Biochemist: A methionine lies among the lysines and arginines of this site on the DUF309 domain-containing protein from Nitratifractor.

The target sequence is: MPRENEDLDGALRAFCHCLSRGEFFEAHEVLEEAWHPLRRRNDPLASPVKGLINAAIAFEHLRRKRPKSRRVAAMAMEGYLKRIRREKRLDAAYELVESLRRSWEI

The starting minibinder, 93 residues long, is: NKITKKEAEKALEEVYKEFKRFLNAMDDEDLTDEALKEIKNIFKEMMEELVEEYSKHVDKKYLKKVIKKYIKKQKKFIEEIKERKRRRARRRQ

Computed backbone of the complex, before any changes:
């Protein structure tokens, strides 16, 4: 594993890198590491970052193609959709997630 | 395309681990009693479908014993999630 990401901007870059390579499980892992400090201090970005983590989880379930995987993915995707927040720091991640949503038809 | 007894058991265990990971990824506000029941049932159905598929190659009685273990573990984990939610709700008072 590369060096762990210790700040949000670095974690978001790693997240987008993983998403673009189809490494959805890894994407959620790298962003979770940055999410925990945000949650602990009640940072307003904690919620939309959690949404991005849920999007990666949704794509991972779609990638696995098990019975009912689309139903599980839809539940995770709702977690993403309800947490979308206008924030310039998150623009690149949102753009990529929305592109992937079109590609996976979810 | 024959699956072994050990491979089938590992696949069922992985579905259970995915269930736990999915619940741990959700916030308390997303984990209503209704949502917990639905998520539990979805992952239970995943395991049941695998049992039906794998029973073509592995003894079905054995597979049902394995899935019963994980269904029990699901119920226990759901209660742990509910208790965690109750503790957090009390702290917010």
């Amino acid at each position: 594993m590369p060096r762990e990401n210790e700040d949000l901007d670095g974690a978001l870059r790693a997240f987008c890198h993983c998403l673009s390579r189809g490494e959805f499980f890894e994407a959620h892992e790298v962003l979770e590491e940055a999410w925990h400090p945000l949650r602990r201090r009640n940072d307003p970005l904690a919620s939309p970052v959690k949404g991005l983590i849920n999007a990666a989880i949704a794509f991972e379930h779609l990638r696995r193609k098990r019975p009912k995987s689309r139903r599980v993915a839809a539940m995770a995707m709702e977690g993403y959709l309800k947490r979308i927040r206008r924030e310039k720091r998150l623009d690149a991640a949102y753009e990529l997630v929305e592109s992937l949503r079109r590609s996976w038809e979810i | 395309n024959k699956i072994t007894k050990k491979e089938a058991e590992k696949a069922l265990e992985e579905v259970y681990k995915e269930f736990k990971r999915f619940l741990n990824a959700m916030d308390d506000e997303d984990l209503t009693d209704e949502a917990l029941k639905e998520i539990k049932n979805i992952f239970k159905e995943m395991m049941e479908e695998l049992v039906e598929e794998y029973s073509k190659h592995v003894d079905k009685k054995y597979l049902k014993k394995v899935i019963k273990k994980y269904i029990k573990k699901q119920k226990k984990f759901i209660e742990e999630i509910k208790e965690r939610k109750r503790r957090r709700a009390r702290r917010r008072q």

How do they meet?

Structural biologist: The structures and binding effects are all computed, not measured, and may be mistaken. That methionine is target Met75, part of a hydrophobic patch with Ile57, Val72 and Ala76. The binder covers it with Phe22 from its first helix and Ile39 and Phe43 from its second, while acidic binder residues pair with the surrounding positive charges.

Biochemist: Following Asn24Thr and Arg88Leu, how does the binder compare with the start, our first incumbent?

Structural biologist: It is predicted to bind comparably, so neither replacement is kept. Binder Asn24, in the first helix, only grazes target Lys50, and threonine makes no lasting contact. Position 88, in the third helix, engages the target with neither side chain.

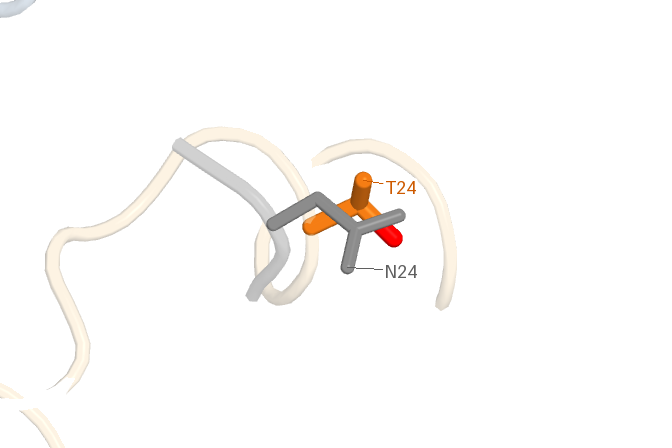
Asn24Thr is shown with the old side chain gray and the new one orange; target residues, blue in close-ups, are too distant to appear. Dashes in these pictures mark polar contacts in a single prediction; a bond that most other predictions lack is treated as absent in the text.

Biochemist: I'm thinking about Met26Ser with Asp30Glu. Worth it?

Structural biologist: Probably not; binding is predicted to fall. In the binder loop after the first helix, Met26 brushes target Lys50, and Asp30 forms salt bridges with target Lys82 and Arg83. The new design cannot be placed reliably on the target, and either replacement could be responsible.

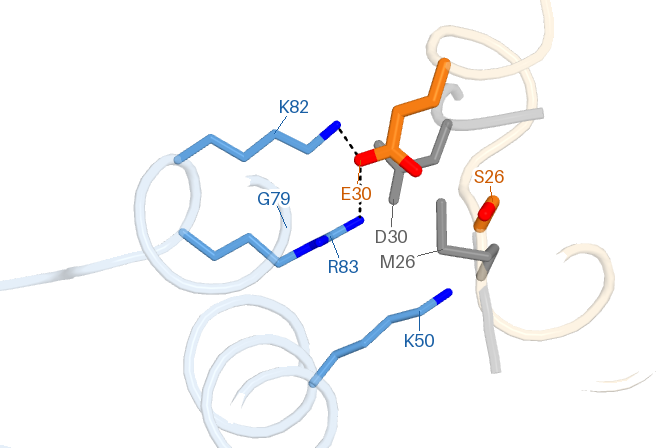
Asp30Glu and Met26Ser are shown with target Lys50, Gly79, Lys82 and Arg83.

Biochemist: If a design with Phe19Leu and Met46Glu were built, would it beat the incumbent?

Structural biologist: Most likely, by a large predicted margin, and it becomes the incumbent. In the first helix, Leu19 just reaches target Val72, where phenylalanine has no steady partner. In the second, position 46 moves from target Lys68 and Val72 to Pro67. Binder Met26 and Asp30 gain contacts with target Asn54, while binder Phe43 loses its packing. A polar side chain may suit the charged target loop around Pro67, but the two replacements share the credit.

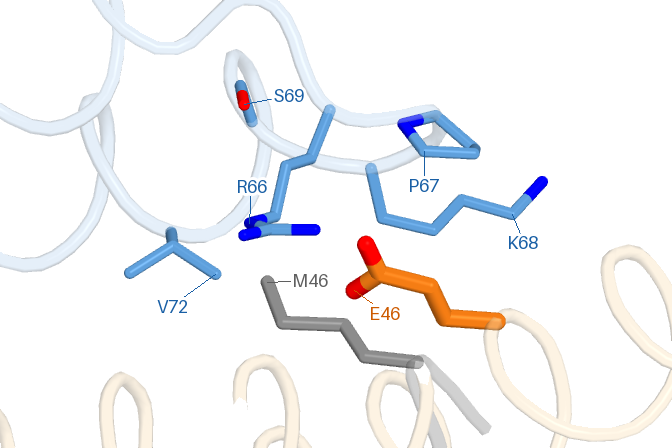
Met46Glu is shown with target Arg66, Pro67, Lys68, Ser69 and Val72.

Biochemist: Gain, loss or no change from Glu18Tyr?

Structural biologist: A large predicted loss. Binder Glu18, in the first helix, lies against target Arg64 and Arg66 and forms salt bridges with both. With tyrosine, no dependable binding arrangement emerges, plausibly because a neutral ring cannot balance those arginines.

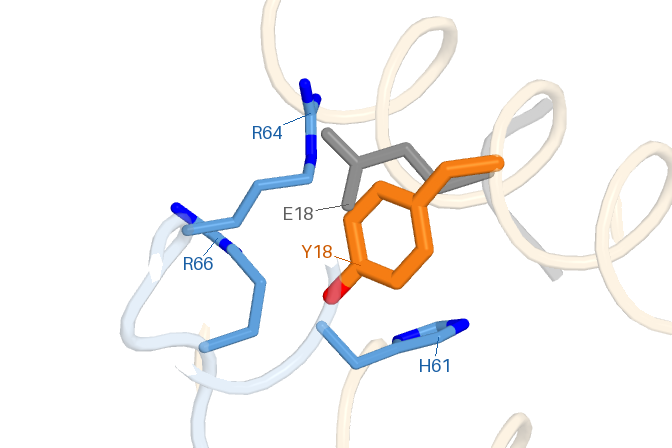
Glu18Tyr is shown with target His61, Arg64 and Arg66.

Biochemist: I'm deciding whether to order Phe22Gln with Ala35Glu. Better or worse than the incumbent?

Structural biologist: Far worse, by prediction, and its placement is uncertain. Binder Phe22 nestles among target Ile57, His61, Val72 and Met75, and binder Ala35, in the second helix, skims that methionine. Both replacements bring polar groups to a greasy surface, a likely cost, though their effects cannot be separated.

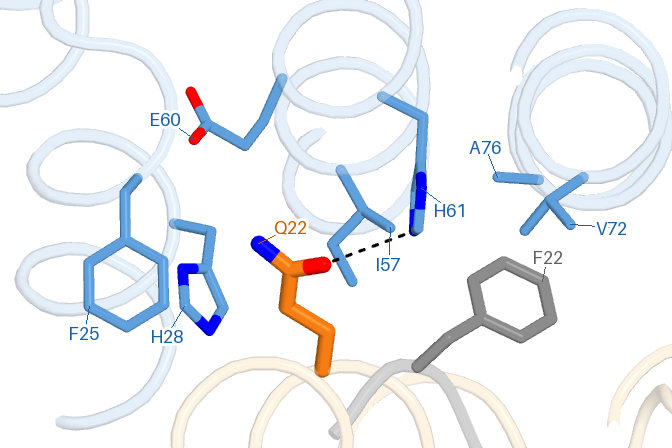
Phe22Gln is shown with target residues including Ile57, His61, Val72 and Ala76.

Biochemist: Consider Glu46His. Does it raise, lower or preserve binding?

Structural biologist: It lowers predicted binding sharply. Histidine keeps the contact with target Pro67, hydrogen bonds to its backbone and reaches target Arg66. Elsewhere, binder Phe22 loses target Ile57 and His61, while other contacts form. These mixed changes don't explain so large a drop.

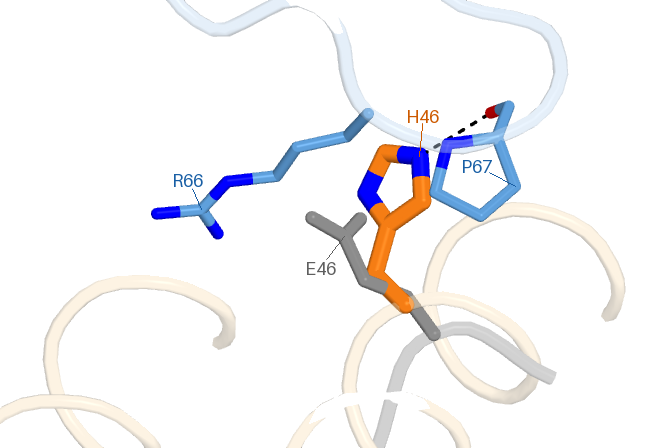
Glu46His is shown with target Arg66 and Pro67, the old binder laid onto the new pose.

Biochemist: And following Glu46Asp, how does binding compare with the incumbent's?

Structural biologist: It is predicted to be much weaker. Aspartate touches target Lys68 instead of Pro67, and the binder loop lets go of target Asn54. The charge is unchanged, so the shorter reach is the likely problem.

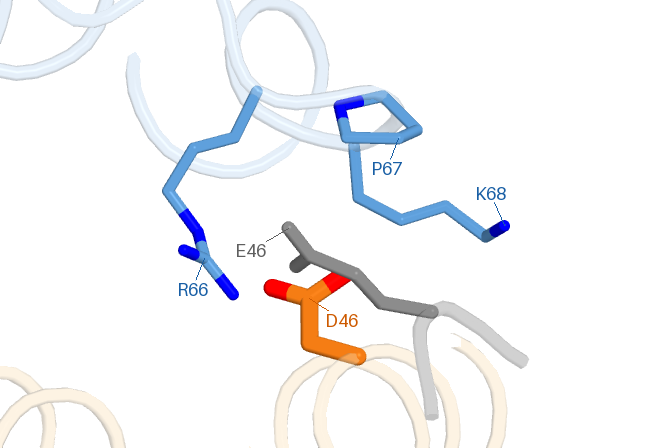
Glu46Asp is shown with target Arg66, Pro67 and Lys68.

Biochemist: Is Ile39Met with Glu45Asp worth trying?

Structural biologist: Probably not; a steep fall in binding is predicted. In the incumbent's second helix, Ile39 rests on target Met75, and Glu45 pairs with target Lys68 and Arg71. A more flexible hydrophobe or a shorter acid might weaken those contacts, but there is no trustworthy model of the new complex to tell us.

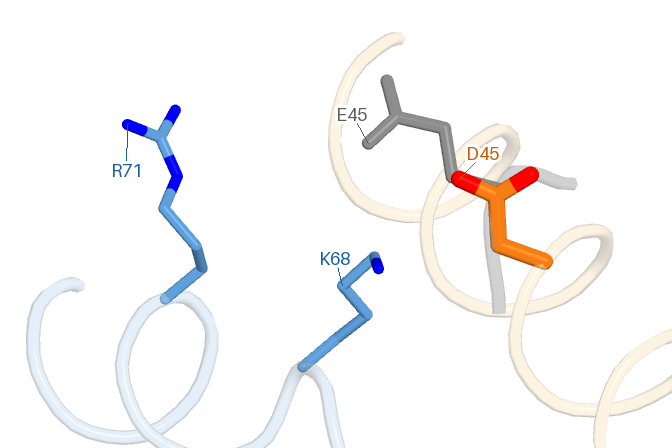
Glu45Asp is shown with target Lys68 and Arg71.

Biochemist: Would a design with Glu46Gln and Glu52Lys beat the incumbent?

Structural biologist: Most likely; predicted binding improves, and both are carried forward. Gln46 keeps target Pro67, adds a hydrogen bond to its backbone and lies against target Arg66. Binder position 52, further along the second helix, has no stable contact before or after. Glutamine offers glutamate's length plus a hydrogen bond donor, which may help. Yet histidine makes the same contacts and fares badly, so that bond alone is no explanation, and Lys52 may contribute.

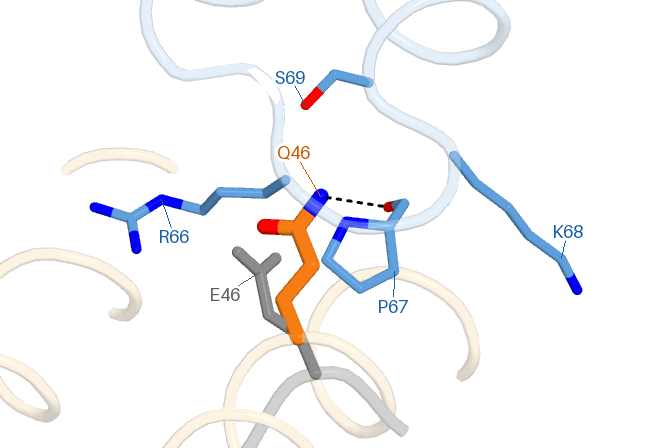
Glu46Gln is shown with target Arg66, Pro67, Lys68 and Ser69, the old binder laid onto the new pose.

Biochemist: Gain, loss or no change from Ile42Met?

Structural biologist: A heavy loss is predicted. Binder Ile42, in the second helix, sits against target Lys68, Arg71 and Val72, and methionine trades that lysine for target Met75. Binder Phe43 also comes away from target His61 and Val72. The compact, branched isoleucine may simply fit this spot better.

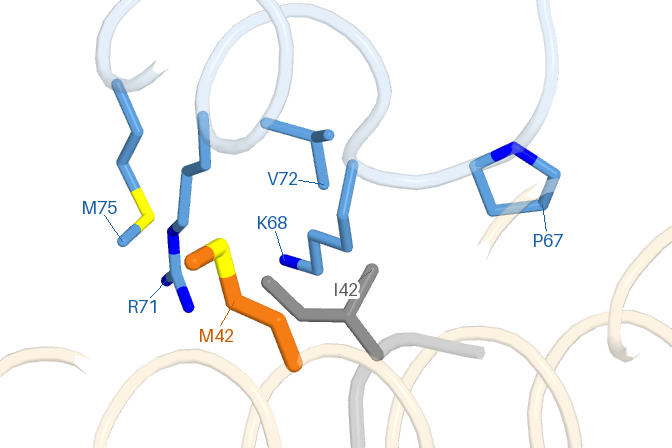
Ile42Met is shown with target Pro67, Lys68, Arg71, Val72 and Met75.

Biochemist: Suppose I order Gln46Asp with Glu49Tyr. Does it bind better or worse?

Structural biologist: Worse; modelled binding drops. Asp46 gains a salt bridge with target Arg66 but gives up the packing and backbone hydrogen bond at target Pro67. Binder position 49, a helical turn on, touches that proline either way. This fits aspartate being too short, although tyrosine could share the blame.

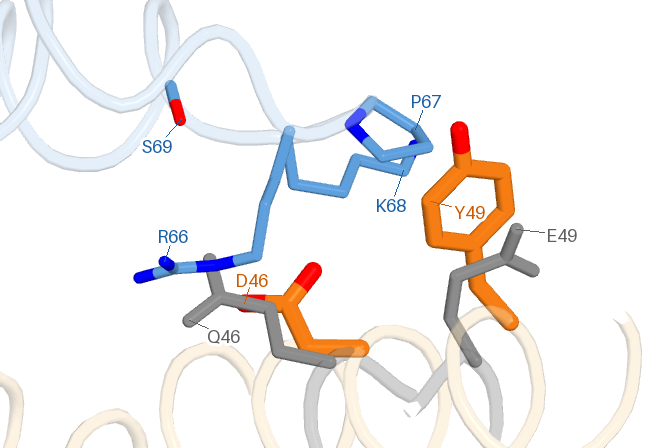
Gln46Asp and Glu49Tyr are shown with target Arg66, Pro67, Lys68 and Ser69.

Biochemist: Consider Glu34Lys. Does it raise, lower or preserve binding?

Structural biologist: It is expected to preserve it, and the incumbent stays. Neither side chain at this second-helix position holds on to the target, which probably explains why reversing the charge matters so little.

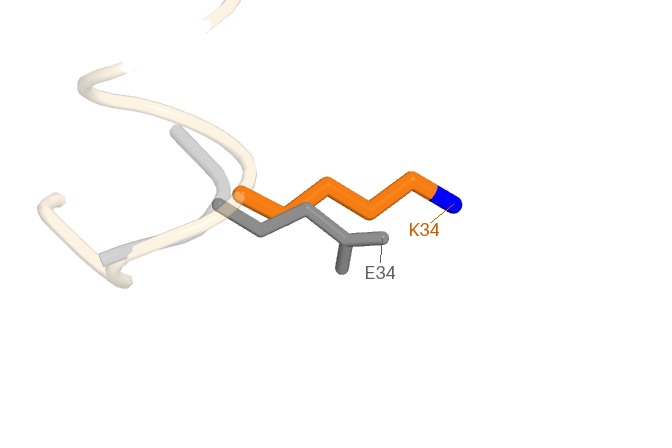
Glu34Lys is shown with no target residue near enough to draw.

Biochemist: Following Arg21Met, how does the binder compare?

Structural biologist: Its computed binding is comparable, so arginine remains. Binder Arg21, in the first helix, leans on target Phe25 and sits near the like charge of target Arg64. Methionine removes that charge and spreads over target Phe25, His28, Ile57, Glu60 and His61. The contacts don't reveal why this brings no benefit.

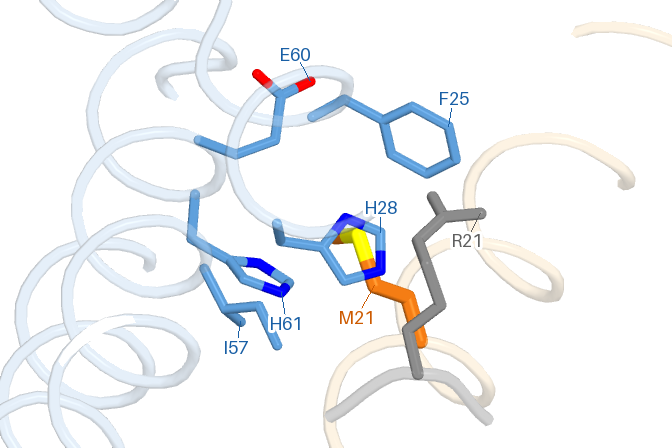
Arg21Met is shown with target Phe25, His28, Ile57, Glu60 and His61.

Biochemist: I'm thinking about Ala35Ile. Worth it?

Structural biologist: Probably, yes. A gain in binding is predicted, making this the incumbent. Binder Ala35 has no steady contact at this stage, whereas isoleucine reaches target Met75, plausibly burying more hydrophobic surface. Binder Leu19 also settles onto target His61 and Val72 as binder Phe43 leaves them.

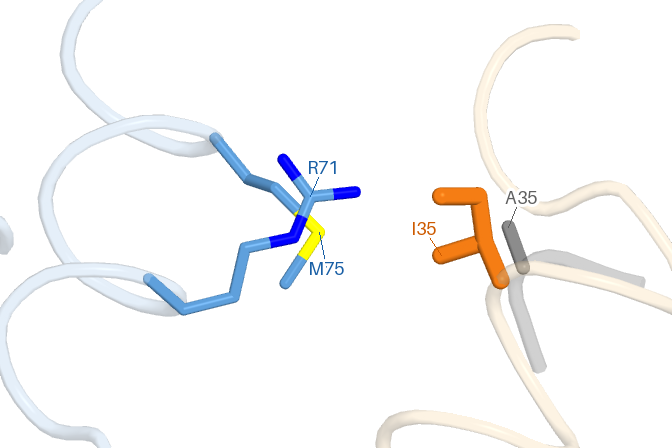
Ala35Ile is shown with target Arg71 and Met75.

Biochemist: If Lys37Glu with Glu49Ser were built, would it beat that incumbent?

Structural biologist: Probably not; they are predicted to be even, and neither replacement is kept. In the binder's second helix, position 37 stays clear of the target, and Ser49 touches target Pro67 as glutamate does. That contact apparently needs no charge.

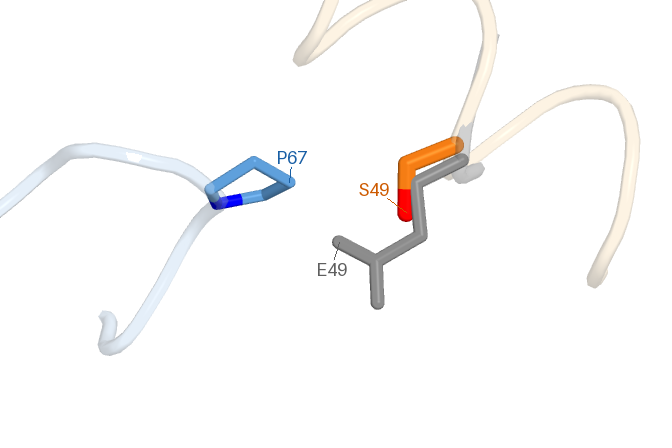
Glu49Ser is shown with target Pro67.

Biochemist: Gain, loss or no change from Ala25Tyr?

Structural biologist: A predicted gain, and it is carried forward. Binder Ala25, in the first helix, only just meets target Lys50, Asn54 and Ile57. Tyrosine lies against target Glu32, Trp35, Lys50, Ile53 and Ile57, and hydrogen bonds to that glutamate. Its ring seems to fill space that alanine leaves empty, with a hydroxyl suited to the polar rim.

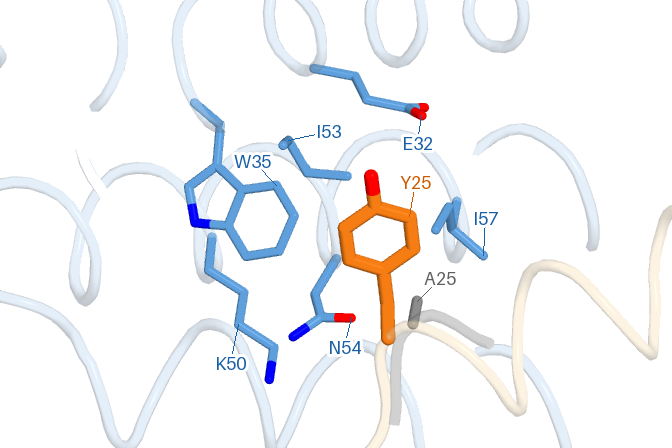
Ala25Tyr is shown with target Glu32, Trp35, Lys50, Ile53, Asn54 and Ile57.

Biochemist: I'm weighing an order for Arg21Met with Asp59Pro. Better or worse?

Structural biologist: Neither; predicted binding is about the same, and the incumbent stands. Binder Arg21 now covers target Phe25, His28 and Ile57, and methionine adds target Glu60, while binder Ile39 slips off target Met75. Position 59, in a binder loop, has no lasting target contact either way.

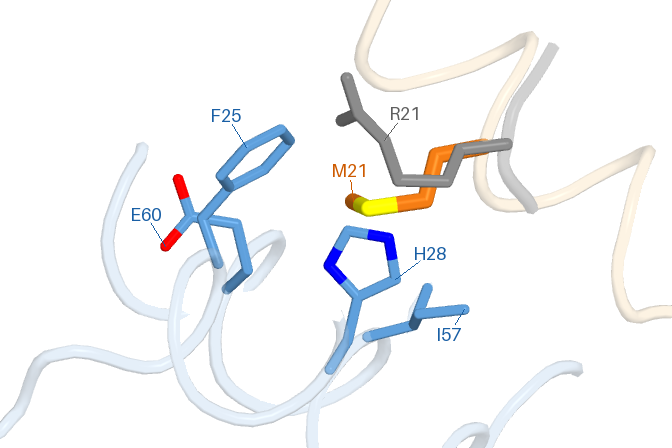
Arg21Met is shown with target Phe25, His28, Ile57 and Glu60.

Biochemist: Which design comes out best overall?

Structural biologist: The one carrying Phe19Leu, Ala25Tyr, Ala35Ile, Met46Gln and Glu52Lys. It is predicted to bind far better than the start, with a confidently modelled interface.

Its sequence is: NKITKKEAEKALEEVYKELKRFLNYMDDEDLTDEILKEIKNIFKEQMEELVKEYSKHVDKKYLKKVIKKYIKKQKKFIEEIKERKRRRARRRQ

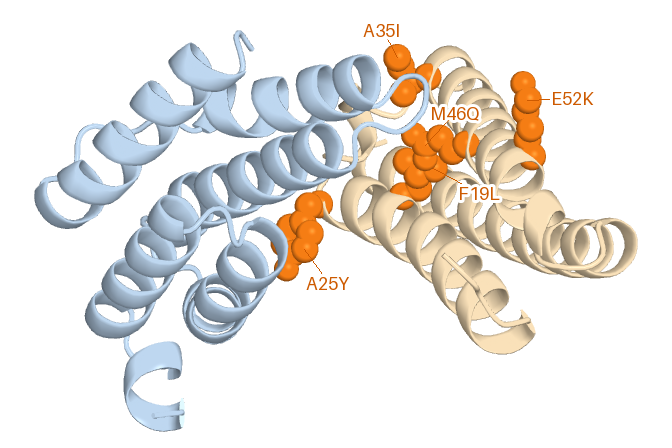
The whole final complex is shown with the target pale blue, the binder pale orange and side chains that differ from the start as orange spheres.

Biochemist: So what does this target want from a binder?

Structural biologist: The predictions favor a hydrophobic centre ringed by acids. Binder Leu19, Phe22, Met26, Ile35, Ile39 and Ile42 cover the patch around target Val72 and Met75, and binder Tyr25 extends the interface to target Trp35 and Glu32. Around them, binder Glu18 pairs with target Arg64 and Arg66, the loop's Asp27 and Asp30 meet the target's Lys50, Lys82 and Arg83 cluster, and binder Glu38 and Glu45 pair with target Arg71 and Lys68. Beside target Pro67, the favored designs carry glutamine or glutamate at binder position 46.

In the binder, the predictions argue against aspartate or histidine at 46, tyrosine at 18 and methionine at 42. Paired replacements also suggest, less specifically, avoiding polar groups in the centre and changes to the length of the salt-bridging acids. Extra contacts alone, as at binder position 21, need not improve predicted binding.